Q: The target is a bacterial 5-hydroxyisourate hydrolase: MSGKLSTHVLDTVHGCPARNMQIDLWAIADDGRKNLLKTLYTNQDGRTDELLLNETEIKAGIYEICFYVSDYFANCGAVLPEPNFLTTVPVRFGIANGSDRYHVPLLVSPWAYSTYRGS

The starting antibody Fv is: VH: QVQLVQSGAEVKKPGSSVKVSCKSSGGTDNDVSVSWVRQAPGQGLDWMGGIILGFSYAAYAQKFQGRVTISADIFSNTAYMELNSLTSEDTAVYFCARQTINDDDEMSVVWGQGTTVTVSS VL: QSALTQPPAVSGTPGQRVTISCSGSDSILGRLNVNWYQQFPGTAPKLLIYSNNKRGSVVPDRFSGSKSGTSASLAISGLQSEDEAEYYCAAADSFGLHGVFGGGTQLTVL

Modelled complex:
Amino acid sequence: MSGKLSTHVLDTVHGCPARNMQIDLWAIADDGRKNLLKTLYTNQDGRTDELLLNETEIKAGIYEICFYVSDYFANCGAVLPEPNFLTTVPVRFGIANGSDRYHVPLLVSPWAYSTYRGS
Amino acid sequence: QVQLVQSGAEVKKPGSSVKVSCKSSGGTDNDVSVSWVRQAPGQGLDWMGGIILGFSYAAYAQKFQGRVTISADIFSNTAYMELNSLTSEDTAVYFCARQTINDDDEMSVVWGQGTTVTVSS
Amino acid sequence: QSALTQPPAVSGTPGQRVTISCSGSDSILGRLNVNWYQQFPGTAPKLLIYSNNKRGSVVPDRFSGSKSGTSASLAISGLQSEDEAEYYCAAADSFGLHGVFGGGTQLTVL
């Protein structure tokens, strides 16, 4: 019943949740301006302890989740070219109905990522 | 009341391949994964790989990399596991397991009945 | 490369509390949550514990799980004869894409 926005990050190189990845949530205005709504970090399960948008916050609009992928892999001890191929990964999406549930996961390596709408 | 029904038992010759199906019924949530696990006679559980059903993203245990393909048909709610280049060591019961992967607090796991694959010359 | 290590067997008498250990490397238990499964001969496994310490649906509260560092444990209090089974720990990601099982522990109820 209640709308919400959540995320979930898998490190596909190590086959584990991506812990301690920074995630920024931006609202995108009609003119393209970005307004930072939250900065969160993934927990041990690759999720966030606080929802990106809870039932009182979620509303129709355009959003972007920015995943700090290169910092995460550097903290894991990855030795990668500078600059990294993936630095931050922005995922821009729309919420059409604030009463719906939106889950926007990221499956990521230093060289590729995938996302999809879950629930 | 999700139920998983796997395809029937198979007898295979060394060098051939087998494809086992795992059909879901009764569930409505597309945010699930299906894992494949086998158990040789008298042995423990051996994880083979998994797939996010609605996205068709699959991952495999290193032991099976290159020999196993896990796929899904979301329109028939069926996951598949194909194992190639069979040897007698691949004789086992092959299970599928479906779990919820959404952001709900409660994880649900349902297992199929198992499919016996016998590899003999 | 490290596997999960379980004792091959444990035993107890009705009413006792028994524990089954599960240990692994930092690359496994330092990164992954632990599930516990119960398996009777000739049947599919059944989920007991997920996310280290959460009970599965309809699992009695005498089953409990914990994880600390590179070690996890399943505890069964008030042991009953029907608890005689094989028990597996598994380390898995929350997508169900990556996992590994321990070798299993046969519980005998004397």
């Amino acid at each position: 019943m209640s709308g919400k926005l959540s995320t979930h990050v898998l490190d596909t190189v190590h086959g584990c949740p991506a812990r301690n990845m920074q995630i920024d949530l931006w609202a995108i205005a009609d003119d393209g301006r970005k307004n930072l709504l939250k900065t969160l970090y993934t927990n041990q399960d690759g999720r966030t302890d606080e929802l990106l948008l809870n039932e009182t916050e979620i509303k129709a609009g355009i959003y972007e989740i920015c995943f700090y992928v290169s910092d995460y892999f550097a903290n894991c001890g990855a030795v990668l070219p500078e600059p990294n191929f993936l630095t931050t990964v922005p995922v821009r999406f729309g919420i059409a109905n604030g009463s719906d549930r939106y889950h926007v996961p990221l499956l990521v390596s230093p060289w590729a990522y995938s996302t999809y709408r879950g629930s | 009341q999700v139920q998983l029904v796997q395809s029937g038992a198979e007898v295979k010759k060394p060098g051939s391949s087998v494809k086992v199906s795992c059909k879901s019924s009764g569930g409505t949530d597309n945010d699930v994964s299906v894992s494949w696990v086998r158990q040789a006679p008298g042995q423990g559980l051996d994880w083979m790989g998994g797939i996010i059903l609605g996205f068709s993203y699959a991952a495999y245990a290193q032991k099976f990399q290159g020999r196993v393909t896990i796929s899904a048909d979301i329109f028939s709610n069926t996951a598949y596991m194909e194992l190639n280049s069979l040897t007698s060591e691949d004789t086992a019961v092959y299970f599928c397991a479906r779990q919820t992967i959404n952001d709900d607090d409660e994880m649900s796991v349902v297992w199929g009945q198992g499919t016996t694959v016998t590899v003999s010359s | 490369q490290s596997a999960l290590t379980q004792p091959p067997a444990v035993s107890g008498t009705p009413g006792q509390r028994v524990t089954i250990s599960c240990s692994g490397s930092d690359s496994i238990l330092g990164r992954l949550n632990v599930n516990w499964y119960q398996q009777f001969p000739g049947t599919a496994p059944k989920l007991l514990i997920y996310s280290n310490n959460k009970r599965g649906s309809v699992v009695p509260d005498r089953f409990s799980g914990s994880k600390s560092g590179t070690s996890a444990s399943l505890a069964i209090s008030g042991l009953q004869s029907e608890d005689e089974a094989e028990y597996y720990c598994a380390a898995a990601d929350s997508f169900g894409l990556h996992g590994v099982f321990g070798g299993g522990t046969q519980l005998t109820v004397l």

Where do they meet?

A: The site spans strand residues, including His8, Leu10, Cys16, Arg101 and Leu107, and loop residues, including Gln44, Asp45, Arg47, Tyr116 and Ser119. Structures and outcomes alike come from a model, with nothing measured. Numbering is sequential along each chain; antibody residues are marked heavy or light, and unmarked ones are the target's.

Q: What happens with heavy aspartate 103 to leucine and light aspartate 93 to tyrosine?

A: Predicted affinity is lower. Heavy Leu103 rests against Arg47 but cannot keep the aspartate's salt bridge, and light Tyr93 loses the packing on Leu10 and Pro17. Either loss could be responsible.

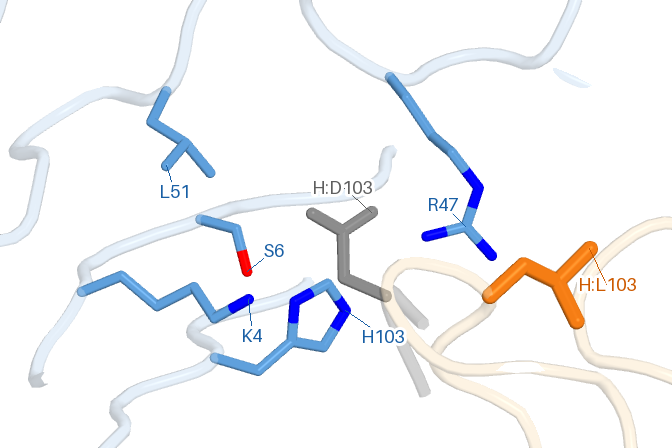
Heavy aspartate 103 to leucine near Ser6, Arg47 and His103, with the old side chain gray, the new orange and the target blue. These views use one predicted model apiece and draw its polar contacts as dashes; the discussion ignores those that don't recur across predictions.

Q: And heavy isoleucine 101 to leucine with light asparagine 33 to valine?

A: This mutant ranks higher and becomes the current lead, on which further replacements build. Heavy 101 keeps its backbone hydrogen bond to Arg47. Light 33 trades a hydrogen bond to Asp45 for packing on Gln44, while light Ser51 and Asn52 gain hydrogen bonds to Gln44 and light Lys54 pairs with Asp45. That CDR-L2 network may explain the gain, though neither replacement is isolated.

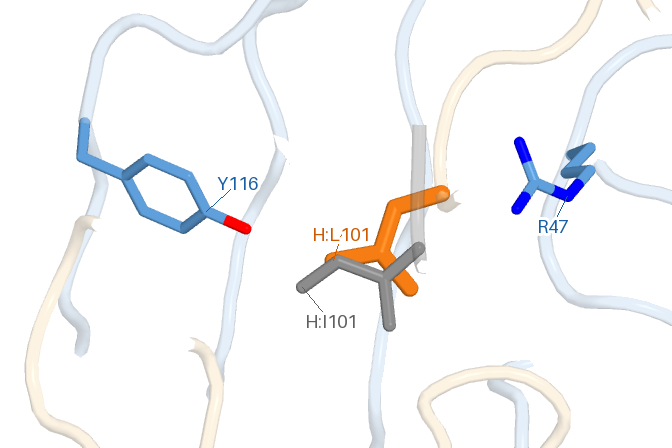
Heavy isoleucine 101 to leucine, with Arg47 and Tyr116.

Q: Light phenylalanine 95 to tryptophan?

A: It is expected to hurt. The larger ring still covers His8, Val9 and Leu10 and adds a hydrogen bond to Tyr116, but heavy Leu101 lets go of Arg47 and light Val33 of Gln44. The extra bulk may shift the fit.

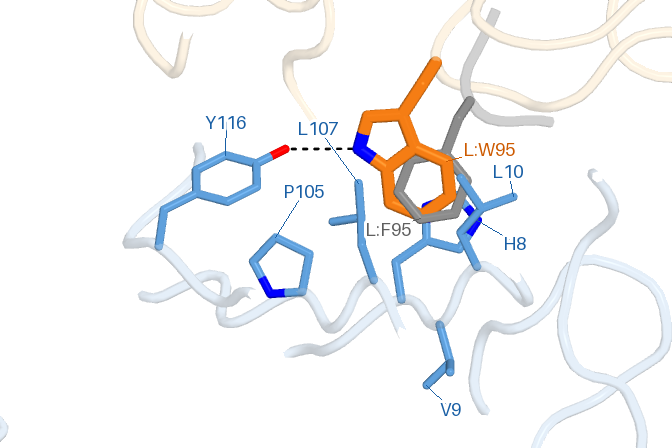
Light phenylalanine 95 to tryptophan, beside His8, Val9, Leu10 and Tyr116.

Q: Light lysine 54 to tyrosine with light phenylalanine 95 to glutamine?

A: Predicted affinity is much lower, and no reliable binding arrangement emerges. The pair removes both the charge facing Asp45 and the ring covering Leu10, so the blame cannot be divided.

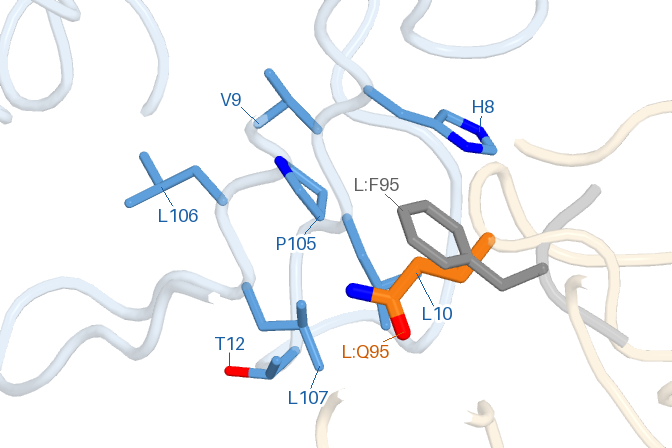
Light phenylalanine 95 to glutamine, overlaid on the earlier pose near His8, Val9 and Leu10.

Q: Light glycine 99 to tyrosine?

A: The mutant ranks lower. Neither residue touches the target steadily, yet light Val33, Ser51 and Lys54 lose contacts with Gln44 and Asp45. Perhaps the glycine permits a loop shape that positions the light chain.

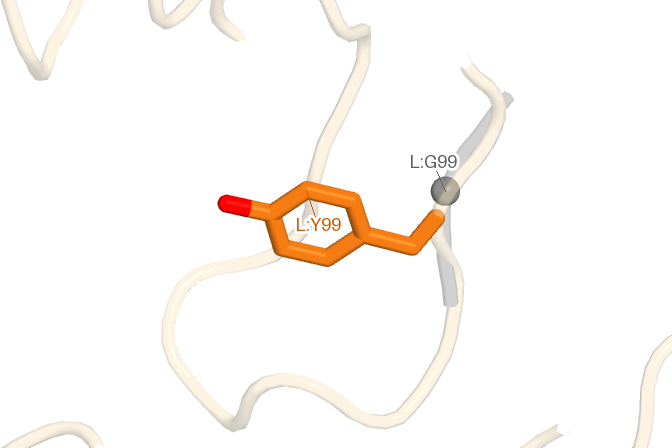
Light glycine 99 to tyrosine, with no target residue close enough to draw.

Q: Heavy tyrosine 57 to leucine with light aspartate 93 to leucine?

A: This is a much poorer predicted binder, whose placement is uncertain. The tyrosine lies on Leu107 and the aspartate on Leu10 and Cys16 in the current lead. Hydrophobicity alone seems not to substitute for that fit.

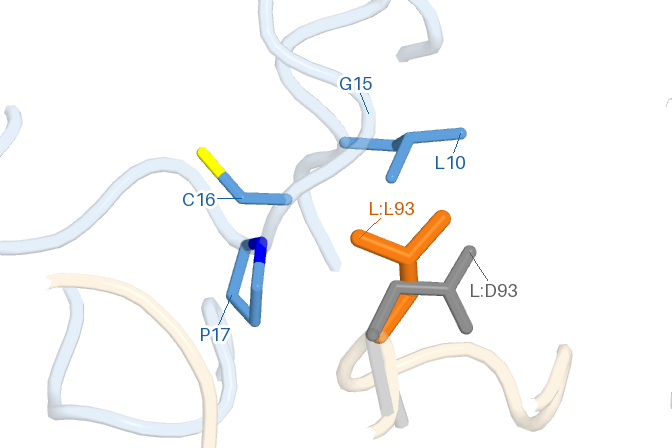
Light aspartate 93 to leucine, superimposed on the earlier pose by Leu10 and Cys16.

Q: Heavy asparagine 102 to aspartate with light leucine 32 to phenylalanine?

A: The pair is computed to be strongly unfavorable. Heavy Asp102 swaps a backbone hydrogen bond to Arg47 for salt bridges with Lys4 and Arg101, and light Phe32 reaches Gly15 as well as Cys16. These attractive-looking contacts do not explain the drop.

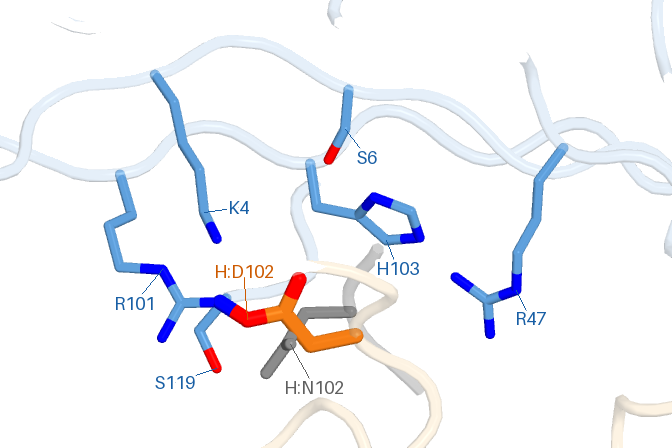
Heavy asparagine 102 to aspartate, among Lys4, Arg47 and Arg101.

Q: Heavy aspartate 31 to leucine?

A: It ranks far lower, with no dependable pose. The aspartate sits against Gly118 and Ser119 and hydrogen-bonds to the Ser119 backbone. Leucine's side chain cannot make that bond, suggesting that the target's tail needs a polar partner.

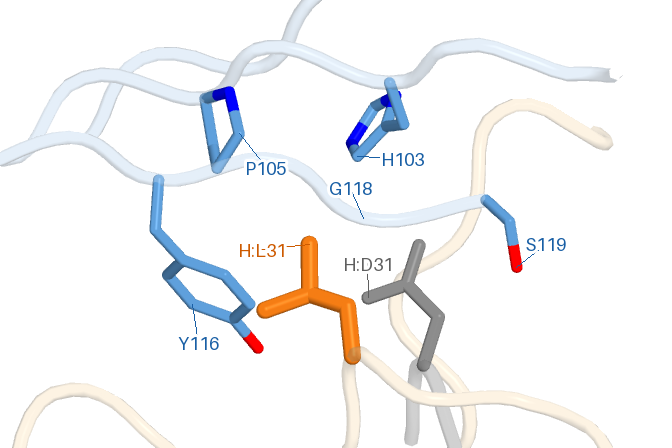
Heavy aspartate 31 to leucine, near Gly118 and Ser119.

Q: Heavy isoleucine 52 to valine with light serine 51 to tyrosine?

A: Predicted affinity falls sharply, and the model cannot place the antibody confidently. Valine shortens the side chain touching Tyr116, while tyrosine may crowd the spot where serine bonds to Gln44 and Asp45.

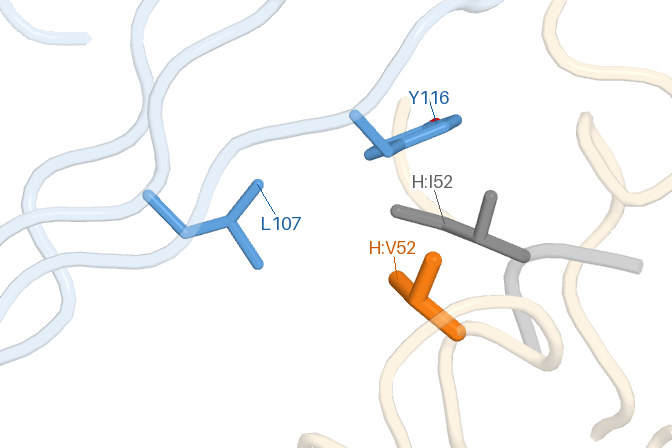
Heavy isoleucine 52 to valine, with Leu107 and Tyr116.

Q: Heavy phenylalanine 55 to tyrosine with light serine 94 to lysine?

A: Together they are expected to hurt badly, leaving the binding mode unresolved. The ring that meets Ser114 and Tyr116 gains a hydroxyl, and a long, charged side chain replaces the serine bonded to His8 and the Asp45 backbone. Lysine may not fit there.

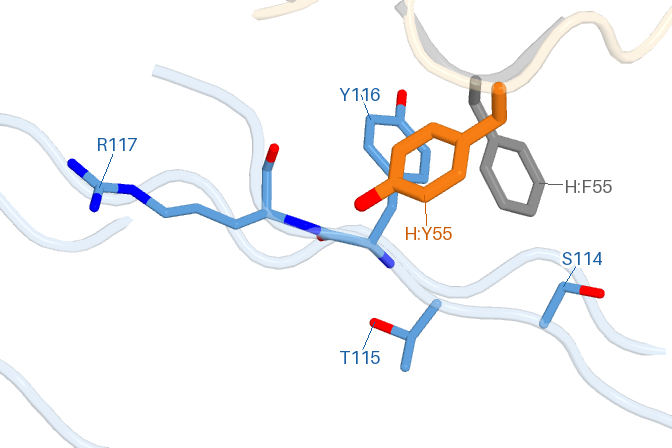
Heavy phenylalanine 55 to tyrosine, laid over the earlier pose near Ser114 and Tyr116.

Q: Light asparagine 53 to aspartate with light alanine 92 to threonine?

A: Predicted affinity is higher, and both enter the current lead. Light 53 loses a faint contact with Gln44, and light 92 still only grazes Pro17. Heavy Asn102 gains contacts with His103 and the Ser119 backbone, so the benefit may be indirect.

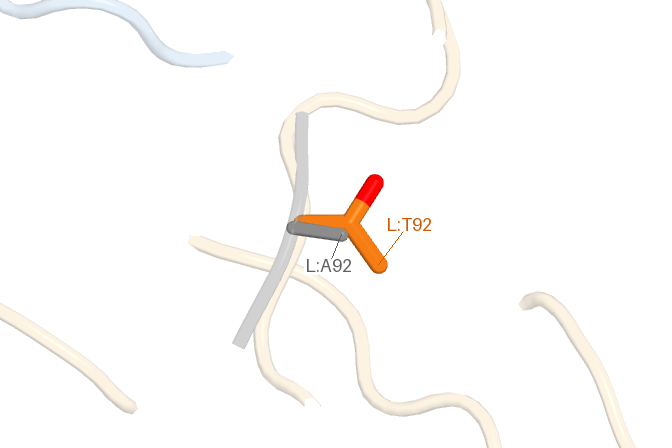
Light alanine 92 to threonine, with no target residue near enough to show.

Q: Heavy phenylalanine 55 to tyrosine again, now with heavy tyrosine 57 to glycine?

A: This mutant ranks lower. Heavy Tyr55 adds a hydrogen bond to Ser114 and reaches Leu107, but glycine gives up position 57's own packing on Leu107, possibly outweighing those additions.

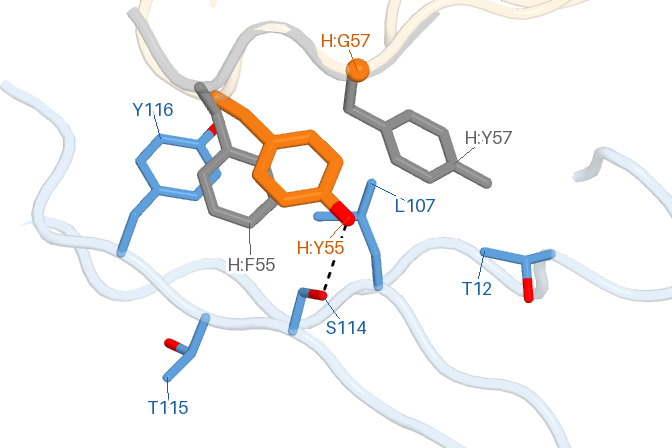
Heavy phenylalanine 55 to tyrosine and heavy tyrosine 57 to glycine, by Leu107, Ser114 and Tyr116.

Q: Heavy aspartate 103 to proline?

A: It is computed to be favorable and joins the current lead. By now the aspartate only brushes Arg47, so there is little to lose. Proline just skims Lys4 and Arg47, and heavy Asn102 releases Ser119. Contacts do not explain the gain; proline may stiffen CDR-H3 in a useful shape.

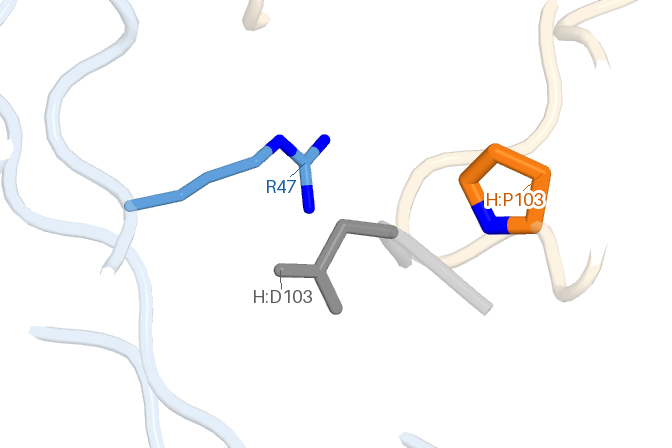
Heavy aspartate 103 to proline near Arg47, with the old binder laid onto the new pose.

Q: Heavy isoleucine 52 to glutamine with light glycine 30 to serine?

A: The result is a poorer predicted binder. Polar heavy Gln52 loses the packing on Tyr116, a plausible cause, while light 30 remains marginal to Arg19. Heavy Asn102 also loses hydrogen bonds to Ser6 and Arg101.

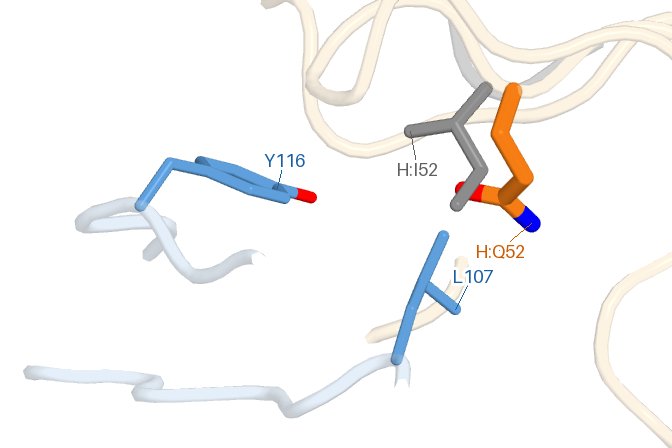
Heavy isoleucine 52 to glutamine, beside Leu107 and Tyr116.

Q: Heavy tyrosine 57 to arginine with heavy leucine 101 to tyrosine?

A: Predicted affinity is far lower. Heavy Arg57 still touches Leu107, but heavy Tyr101 leans on Arg47 without the backbone hydrogen bond. Heavy Asp31 also leaves Gly118 and Ser119, suggesting a wider displacement.

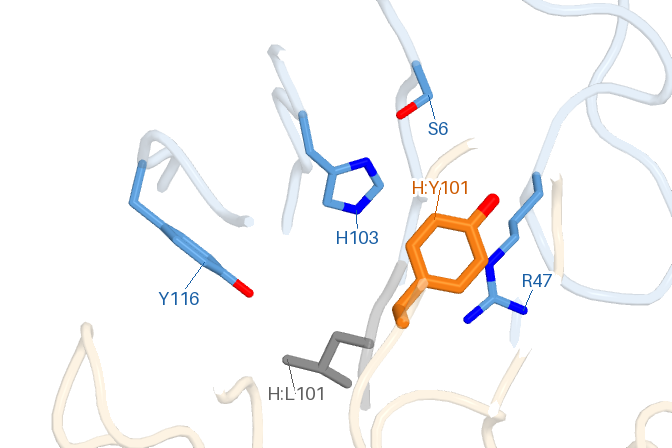
Heavy leucine 101 to tyrosine, near Arg47 and Tyr116.

Q: Heavy phenylalanine 55 to histidine with heavy proline 103 to glycine?

A: These are expected to hurt. Heavy His55 keeps touching Tyr116 and bonds to Ser114. Heavy Gly103 has only glancing contacts, and neighboring heavy Asn102 loses Ser6, Arg101 and His103. That would fit a looser loop, though histidine may contribute.

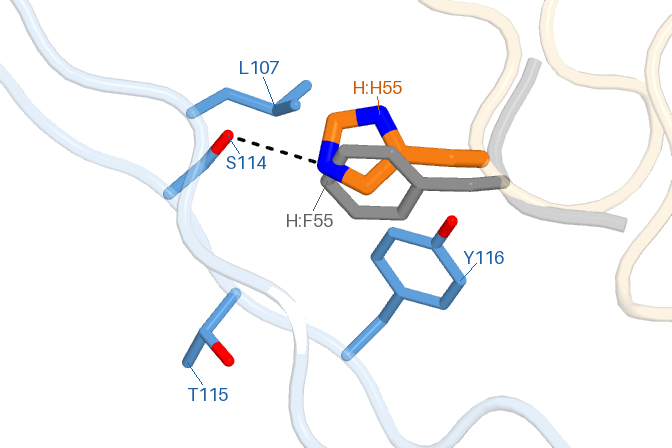
Heavy phenylalanine 55 to histidine, with Leu107, Ser114 and Tyr116.

Q: Light serine 94 to histidine?

A: It ranks much lower. Histidine presses against His8 and Asp45 without serine's hydrogen bonds, and heavy Leu101 and Asn102 lose theirs too. With the lysine mutant, this suggests room for only a small polar residue.

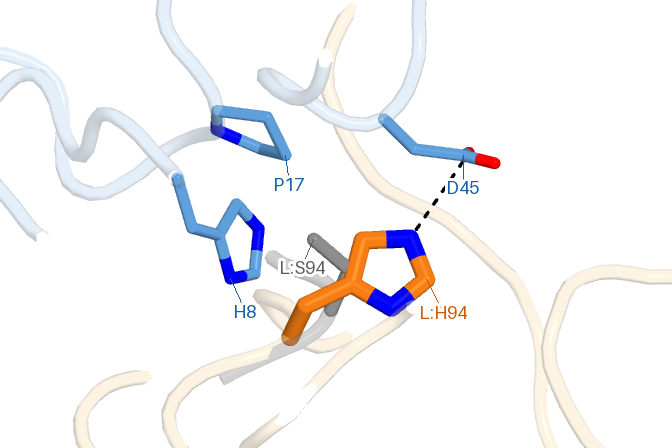
Light serine 94 to histidine, near His8, Pro17 and Asp45.

Q: Which design comes out best?

A: The lead carrying heavy Leu101 and Pro103 with light Val33, Asp53 and Thr92. It ranks far above the start and has a confidently predicted interface: VH: QVQLVQSGAEVKKPGSSVKVSCKSSGGTDNDVSVSWVRQAPGQGLDWMGGIILGFSYAAYAQKFQGRVTISADIFSNTAYMELNSLTSEDTAVYFCARQTLNPDDEMSVVWGQGTTVTVSS VL: QSALTQPPAVSGTPGQRVTISCSGSDSILGRLVVNWYQQFPGTAPKLLIYSNDKRGSVVPDRFSGSKSGTSASLAISGLQSEDEAEYYCAATDSFGLHGVFGGGTQLTVL

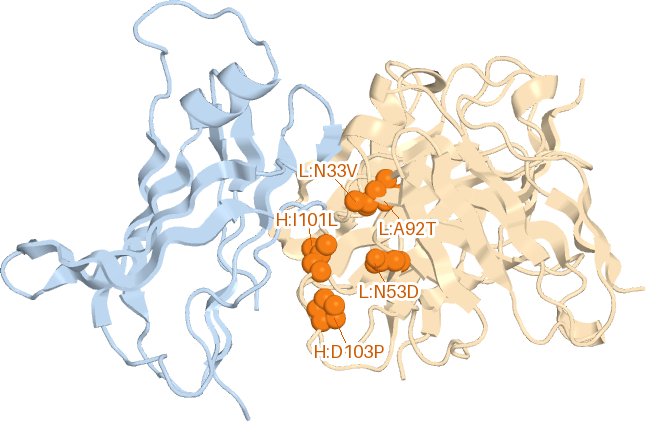
The final complex, target pale blue and binder pale orange, with changed side chains as orange spheres.

Q: What does this target want from a binder?

A: The predictions favor hydrophobic cover from light Phe95 on His8, Val9 and Leu10, heavy Ile52 and Phe55 on Tyr116, and heavy Tyr57 on Leu107. They favor precise polar partners: heavy Asp31 at Ser119, light Ser94 at His8 and Asp45, and light Ser51, Asn52 and Lys54 at Gln44 and Asp45. In CDR-H3, heavy Leu101 and Asn102 hydrogen-bond to Arg47, Ser6 and Arg101, heavy Asp104 pairs with Lys4 and Arg101, and proline suits heavy 103.

They disfavor extra bulk at light 94, 95 and 99, leucine at heavy 31 and, on evidence from paired replacements only, large hydrophobic residues at light 93. New contacts often fail to help when established hydrogen bonds are lost.